# Fitting a minibinder to a YbaB/EbfC family protein

The surface covered by this binder centred on a target helix rich in leucine and threonine, bordered by loops and charged side chains. The target was a YbaB/EbfC DNA-binding family protein from Microbacteriaceae, and the 65-residue binder met it with an N-terminal loop and two helices. All structures and outcomes here were predicted by computation, and none was tested experimentally.

Target sequence: MPQDEGRIVDRFLRSLERAPGVRVVDADGLVLQVTAPDGRIVEVRVEEEALLANAREVAADSTLHGLAGSDTLDRSFTLLFLHLQTAVTDSSRQPARLRCTAQGVVPDDGRIGMLPA

Starting binder: QSRFFPTPESLEELREMLRRLREAGSYVVELLREEGDEERAEELEQAIREEQAAAVRRYRRARRQ

Here is the predicted structure of the unmutated complex.
Amino acid sequence: MPQDEGRIVDRFLRSLERAPGVRVVDADGLVLQVTAPDGRIVEVRVEEEALLANAREVAADSTLHGLAGSDTLDRSFTLLFLHLQTAVTDSSRQPARLRCTAQGVVPDDGRIGMLPA
Amino acid sequence: QSRFFPTPESLEELREMLRRLREAGSYVVELLREEGDEERAEELEQAIREEQAAAVRRYRRARRQ
């Protein structure tokens, strides 16, 4: 019985099996390689909390209704993938590594993700 | 506010955001169609349209003054 077991990570990894331009290089750490249109390969570390935050945002946005027959969680993965591709394509600043967090996609050098308390 | 697509503050920023979304999304849609995965290609195109519409709505809401 396919159910929401609380294992959002497993379903996300399964959704990536058909995502061209993405390779899973560490399933336990959620580390992906995303290929940009110009051929650059960008490493992206995805936090589980980003999966949850994105799923909640999609579920809460009533303007995205109209996919009544579709899984809202799978839709959230599609939108997350779009966010990742946009960040990878727009990363002319050349971070070779990105981190997908609950607050967005940031360079994986600690500068944006190290917010002062 | 969207954690992944912040609200643009000018028409120029909005147009640039919409363009970047279209460019990144079109690349992946093309790859999916070349592999024959029309269902996911259509899902991604719909997601692009919906996110573009959401960005426009956020921009208009910010300018409602």
């Amino acid at each position: 019985m396919p159910q929401d077991e609380g294992r959002i990570v497993d379903r996300f990894l399964r959704s990536l099996e058909r995502a061209p331009g993405v390779r899973v290089v560490d399933a336990d750490g959620l580390v992906l390689q995303v290929t940009a249109p110009d051929g650059r390969i960008v490493e992206v570390r995805v936090e589980e909390e980003a999966l949850l935050a994105n799923a909640r945002e999609v579920a809460a946005d009533s303007t995205l209704h109209g996919l009544a027959g579709s899984d809202t969680l799978d839709r959230s993965f599609t939108l997350l993938f779009l966010h990742l591709q946009t960040a990878v394509t727009d990363s002319s600043r050349q971070p070779a590594r990105l981190r997908c967090t609950a607050q967005g996609v940031v360079p994986d050098d600690g500068r944006i993700g190290m917010l002062p308390a | 506010q969207s954690r992944f697509f912040p609200t643009p503050e000018s028409l120029e920023e909005l147009r640039e955001m919409l363009r970047r979304l279209r460019e990144a999304g079109s690349y992946v849609v093309e790859l999916l169609r070349e592999e024959g995965d029309e269902e996911r290609a259509e899902e991604l195109e719909q997601a692009i349209r919906e996110e573009q519409a959401a960005a426009v709505r956020r921009y208009r809401r910010a300018r409602r003054q």

Each mutant was made from, and compared with, the best design at that point, called the parent. Substitutions were carried forward only when a mutant became the parent. Residues belong to the binder unless marked as the target's.

## The first helix and the N-terminal loop

The first mutant combined Tyr27→Ser and Arg40→Glu. Tyr27, on the first helix, hydrogen-bonded to the backbone of target Thr35 and lay against target Ala36, Pro37 and Gln85; Arg40, on the second, touched target Arg18 despite their like charges. Predicted affinity was lower. The mutant could not be placed reliably, and losing the aromatic ring may have outweighed any gain from reversing the charge.

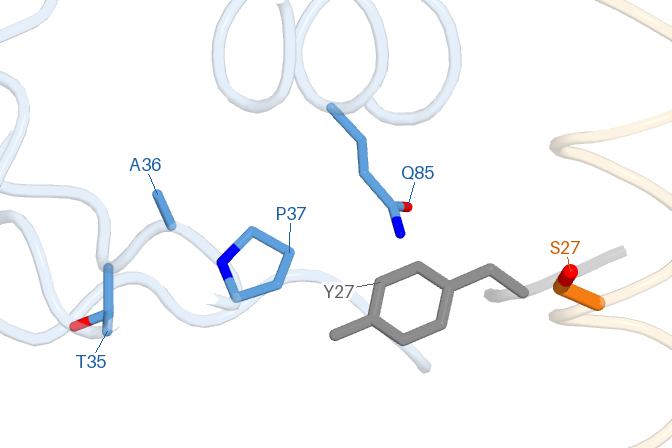
Tyr27→Ser near target Thr35, Ala36, Pro37 and Gln85, with the old side chain gray, the new one orange and target residues blue. In every panel, a dashed line is a polar contact in that particular model; the text follows the consensus of the predictions, so the two can differ.

Phe5→Thr and Arg20→Ala changed a loop residue touching target His83 and Thr86 and a first-helix residue salt-bridged to target Asp90. The binder was expected to bind more loosely. Its position was uncertain, and either smaller side chain could have been responsible.

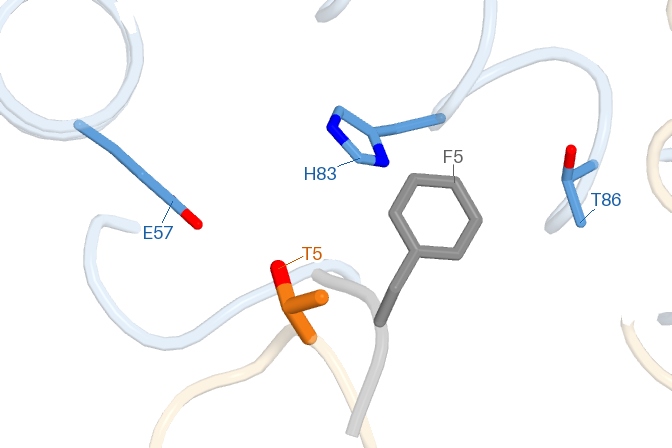
Phe5→Thr, laid onto the parent's pose, near target Glu57, His83 and Thr86.

Tyr27→Trp replaced the ring beside target Pro37, while Leu31→Gln altered a contact with target Pro20. The computed effect was favorable, and this mutant became the parent. Trp27 lacked the backbone hydrogen bond but covered target Thr35, Ala36, Pro37 and Gln85, and Gln31 still met target Pro20. The broader ring plausibly helped, although neither substitution was tried alone.

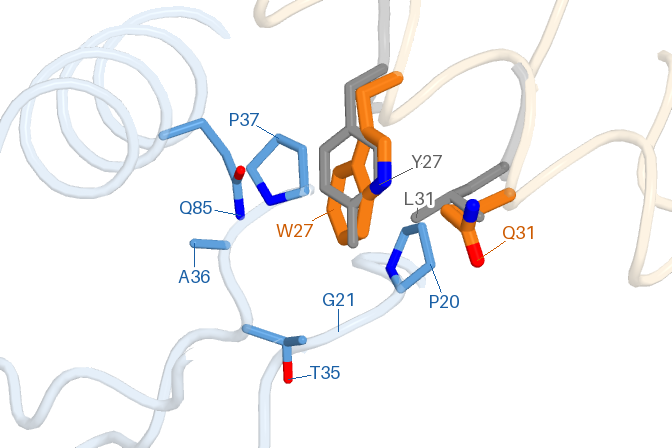
Tyr27→Trp and Leu31→Gln near target Pro20, Thr35, Pro37 and Gln85.

Gln31→Arg changed that contact with target Pro20 again. The mutant was predicted to bind more weakly than the parent. Arg31 also touched the proline, so the contacts did not explain the decline.

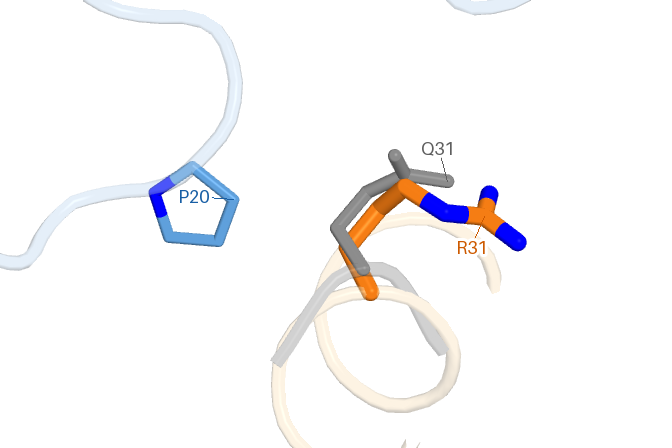
Gln31→Arg beside target Pro20.

Phe4→Tyr came with Ala47→Gln. Phe4 sat among target Asn54, Leu80, Cys100 and Gly104, while Ala47, on the second helix, grazed target Thr78. Modelled binding fell short of the parent's, with no dependable placement. A hydroxyl may have been awkward in the partly nonpolar site around Phe4, or glutamine too bulky at position 47.

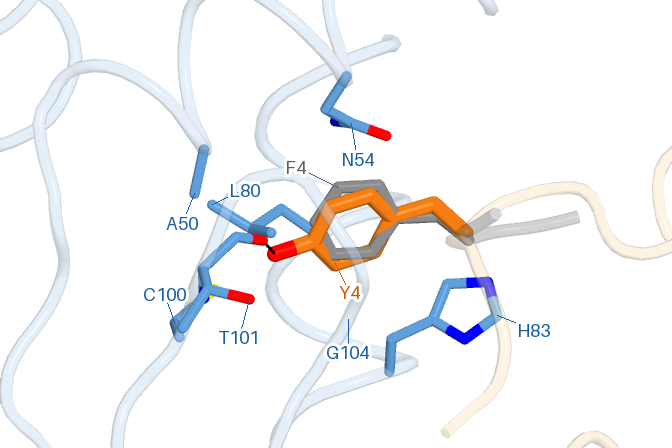
Phe4→Tyr among target Asn54, Leu80, His83, Cys100 and Gly104.

Val28→Ile and Arg40→Gln altered a valine nestled against target Pro20, Phe81 and Gln85 and the arginine beside target Arg18. Predicted affinity was far lower. Without a trustworthy structure, this mutant alone could not distinguish crowding at position 28 from the loss of arginine.

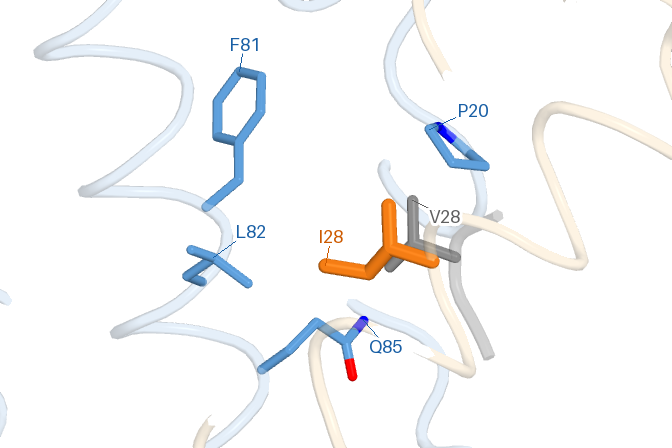
Val28→Ile near target Pro20, Phe81, Leu82 and Gln85.

Arg3→Tyr was paired with Ala54→Leu. Arg3 only brushed target Glu57 and Gln103, and Ala54 rested on target Thr63. The pair was expected to loosen binding. Tyr3 made a backbone hydrogen bond with target Gln103 and touched target Gly104 and Val105, while Leu54 reached target Asp61 and His65. Trp27 lost target Thr35, but the contacts offered no clear cause.

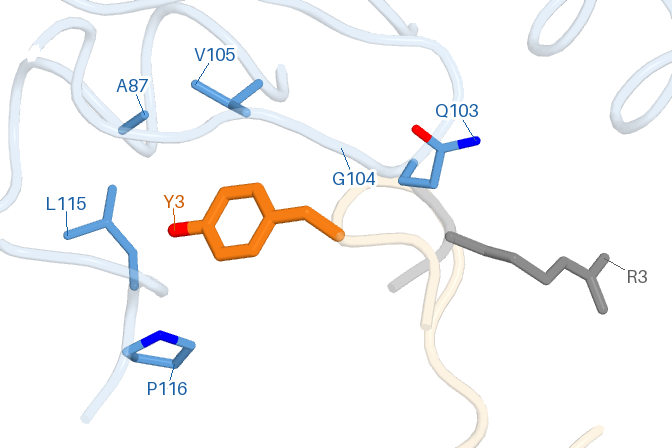
Arg3→Tyr, with the parent laid onto the new pose, near target Gln103, Gly104 and Val105.

## The helical face and its charged edges

Val28→Ile, against target Pro20, Phe81 and Gln85, was next combined with Glu51→Leu, at a second-helix contact with target Leu79. The computed effect was roughly neutral. Ile28 kept the valine's partners and Leu51 added target Leu67, while Phe5 lost target His83 and Trp27 lost target Gln85. Isoleucine thus seemed tolerable, casting suspicion on Arg40→Gln in the earlier pair.

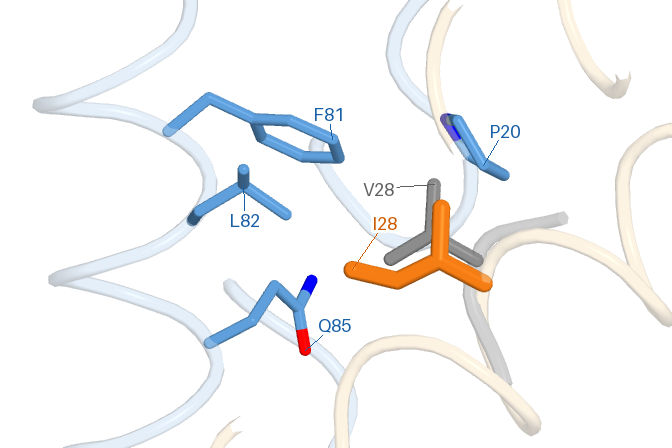
Val28→Ile among target Pro20, Phe81, Leu82 and Gln85.

Leu32→Asp and Arg58→Asn replaced a leucine lying on target Pro20 and an arginine hydrogen-bonded to target Thr63. The mutant was predicted to bind far more weakly, and no convincing complex emerged. Burying a carboxylate against proline would be costly, although the lost arginine could also have mattered.

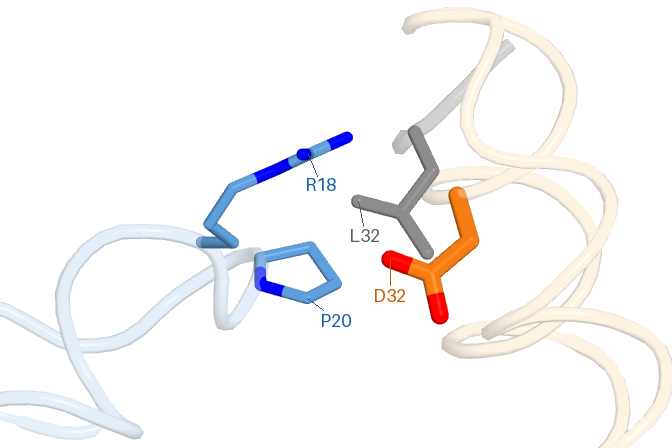
Leu32→Asp near target Arg18 and Pro20.

Arg20→Glu and Arg58→Ile changed the partners of target Asp90 and Thr63, respectively. In the model, this mutant underperformed the parent. Glu20 put a negative charge near the aspartate and Ile58 made no lasting contact, so repulsion and a missing hydrogen bond were both plausible causes.

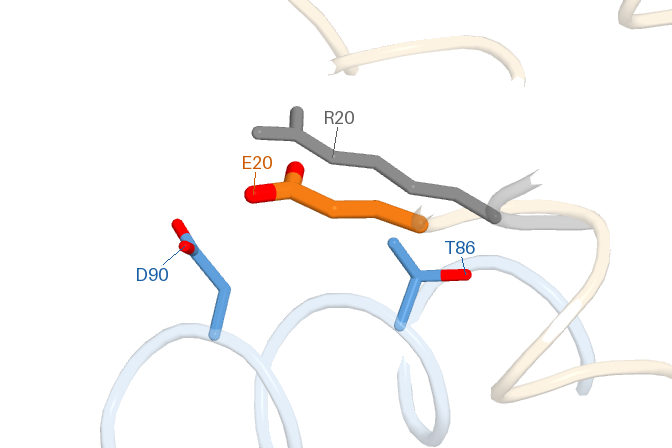
Arg20→Glu near target Thr86 and Asp90.

Glu35→Arg and Glu42→Ala involved peripheral residues: Glu35 skimmed target Pro20, and Glu42 had no consistent partner. Predicted affinity was about the same. Arg35 leaned on the proline and Ala42 stayed clear of the target, suggesting that these positions contributed little.

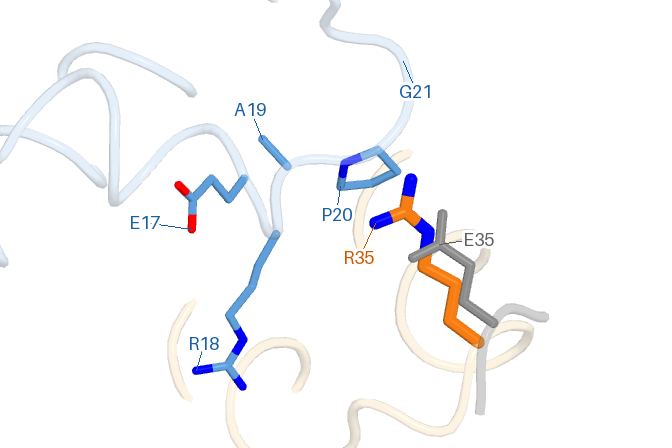
Glu35→Arg near target Glu17, Arg18 and Pro20.

## Along the target's central helix

Phe5→Met replaced a loop ring that, in this parent, touched target Glu57, Val58, Leu64, Leu79 and His83. The binder was expected to bind more tightly, and it became the parent. Met5 retained only target His83, but the binder shifted and Arg3 gained a hydrogen bond to the backbone of target Ala102. A flexible side chain, longer and more hydrophobic than the earlier threonine, may have let the loop settle better.

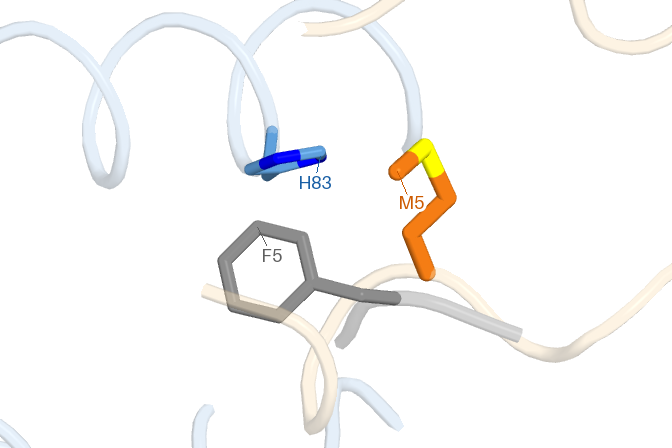
Phe5→Met, with the earlier binder laid onto the new pose, beside target His83.

Ala47→Ile enlarged a residue that now just reached target Leu79 and Leu82. The computed effect was unfavorable. Ile47 met target Arg75 and Thr78, and Glu50 gained a salt bridge to that arginine. These added contacts did not explain the result; alanine's small size or strong helix preference may have mattered.

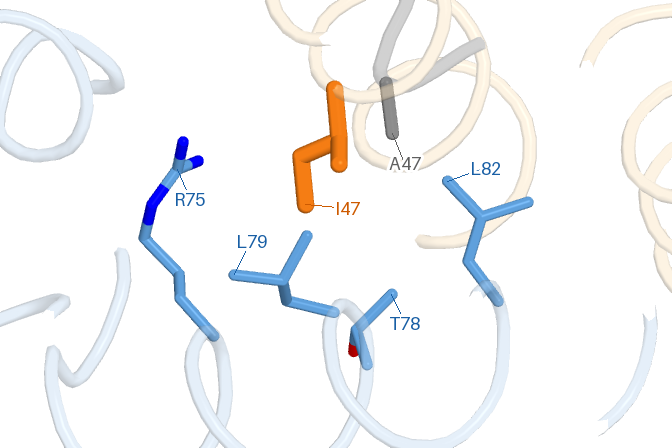
Ala47→Ile near target Arg75, Thr78, Leu79 and Leu82.

Arg20→Gln neutralized the residue salt-bridged to target Asp90. Predicted binding was weaker than the parent's. Gln20 made only glancing contact with target Thr86 and Asp90, apparently giving up the bridge without much packing in return.

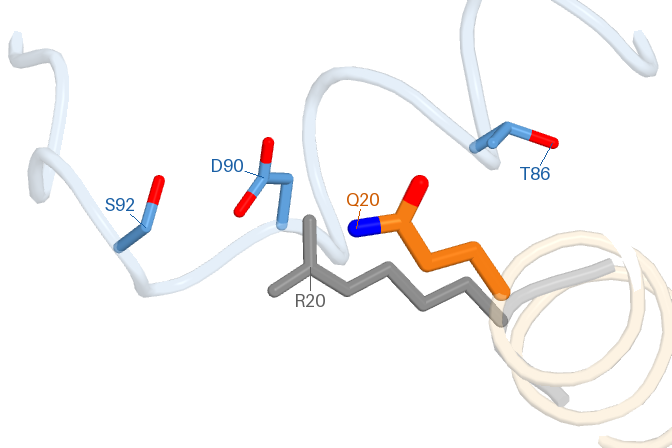
Arg20→Gln near target Thr86, Asp90 and Ser92.

Arg20→Glu, this time alone, reversed the charge facing target Asp90. Modelled binding trailed the parent's. Glu20 sat near the aspartate, probably exchanging attraction for repulsion, and Arg3 lost its hydrogen bond to target Ala102.

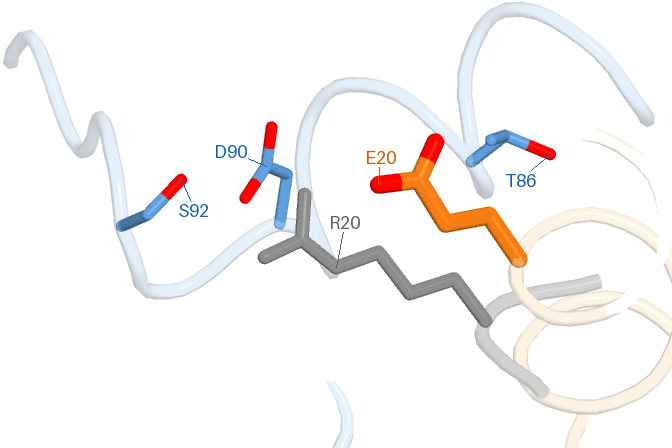
Arg20→Glu near target Thr86, Asp90 and Ser92.

Arg20→Leu and Leu44→Phe replaced the same bridging arginine and a second-helix leucine that scarcely reached target Thr78. Predicted affinity was far higher, and this mutant became the parent. Leu20 lay against target Thr89 and Asp90, and Phe44 against target Thr78 and Phe81. Trp27 also gained target Pro20 and Gly21, while Asp37 formed a salt bridge with target Arg18. New packing along the target helix seemingly more than repaid the lost bridge, but neither substitution could be credited separately.

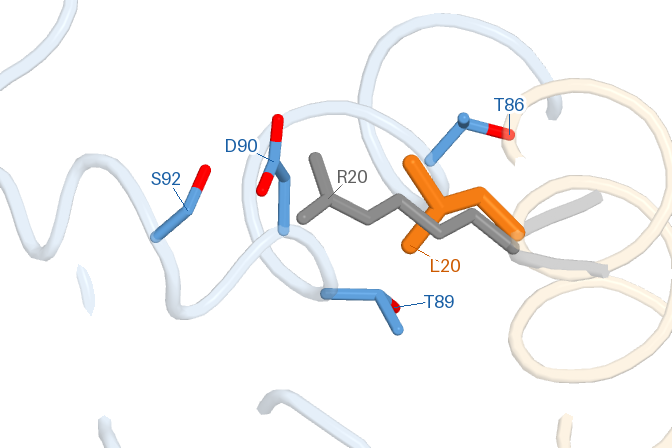
Arg20→Leu near target Thr86, Thr89 and Asp90.

## Polar contacts beside the helices

Leu20→His changed the contact with target Thr89 and Asp90, and Asp37→Glu lengthened the residue between the helices that paired with target Arg18. The binder was expected to bind far more loosely. His20 kept only target Asp90, Glu37 hardly reached the arginine, and Arg3 and Arg40 lost hydrogen bonds to the target backbone. Reduced packing, the broken bridge or both may have been responsible.

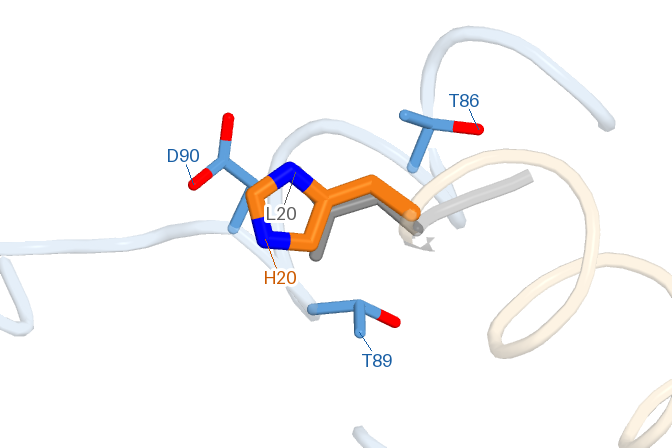
Leu20→His near target Thr86, Thr89 and Asp90.

Arg40→His came with Glu51→Tyr. Arg40 hydrogen-bonded to target Thr78 and the backbone of target Arg18; Glu51 touched target Leu79 and hydrogen-bonded to target His83. The computed effect was strongly unfavorable. Tyr51 preserved both interactions, whereas His40 made neither hydrogen bond and Arg3 lost its links to target Glu57 and Ala102. Histidine's shorter reach was a plausible cause, though tyrosine's bulk could have disturbed the loop.

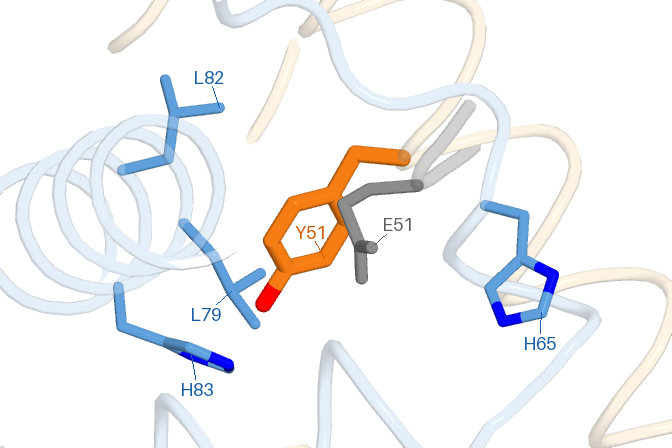
Glu51→Tyr near target His65, Leu79, Leu82 and His83.

Glu39→Ser and Glu51→Asp shortened a marginal neighbour of target Arg18 and the partner of target Leu79 and His83. The mutant was predicted to bind far more weakly and could not be positioned with confidence. Aspartate may have been too short and polar to pack against the leucine as glutamate, leucine and tyrosine had, or serine may have destabilized the second helix.

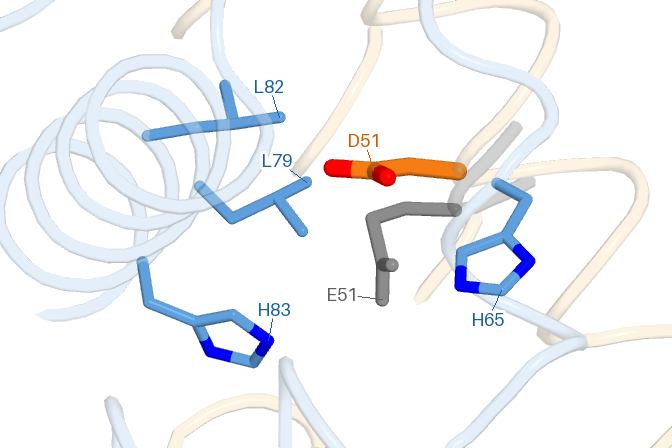
Glu51→Asp near target His65, Leu79, Leu82 and His83.

## The whole interface

The best design carried Phe5→Met, Arg20→Leu, Tyr27→Trp, Leu31→Gln and Leu44→Phe. Its interface was modelled with confidence, and its predicted binding was far better than the starting binder's.

Final binder: QSRFMPTPESLEELREMLRLLREAGSWVVEQLREEGDEERAEEFEQAIREEQAAAVRRYRRARRQ

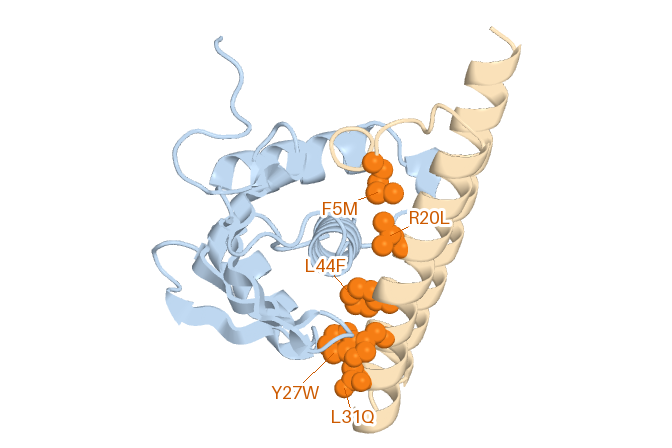
The final complex, with the target pale blue, the binder pale orange and side chains that differ from the start as orange spheres.

The predictions favored a largely nonpolar face along the target helix from Thr78 to Thr89, supplied by binder Leu20, Leu21, Ala24, Val28, Phe44 and Ile48. Around target Pro20 and Pro37, they favored a broad aromatic at 27, aliphatic residues at 28 and 32, and glutamine over arginine at 31. In the loop, the preferred combination was Arg3 for polar contacts, Phe4 for packing and a flexible hydrophobic residue at 5. Asp37 and Arg40 held target Arg18, and position 51 appeared to need enough length to reach target Leu79.

Single substitutions argued against glutamate or glutamine at 20 and isoleucine at 47. Paired substitutions cautioned, less directly, against small polar residues at 5 and 27, an acid at 32, and replacing Phe4, Asp37 or Arg40. Additional contacts did not by themselves ensure better predicted binding.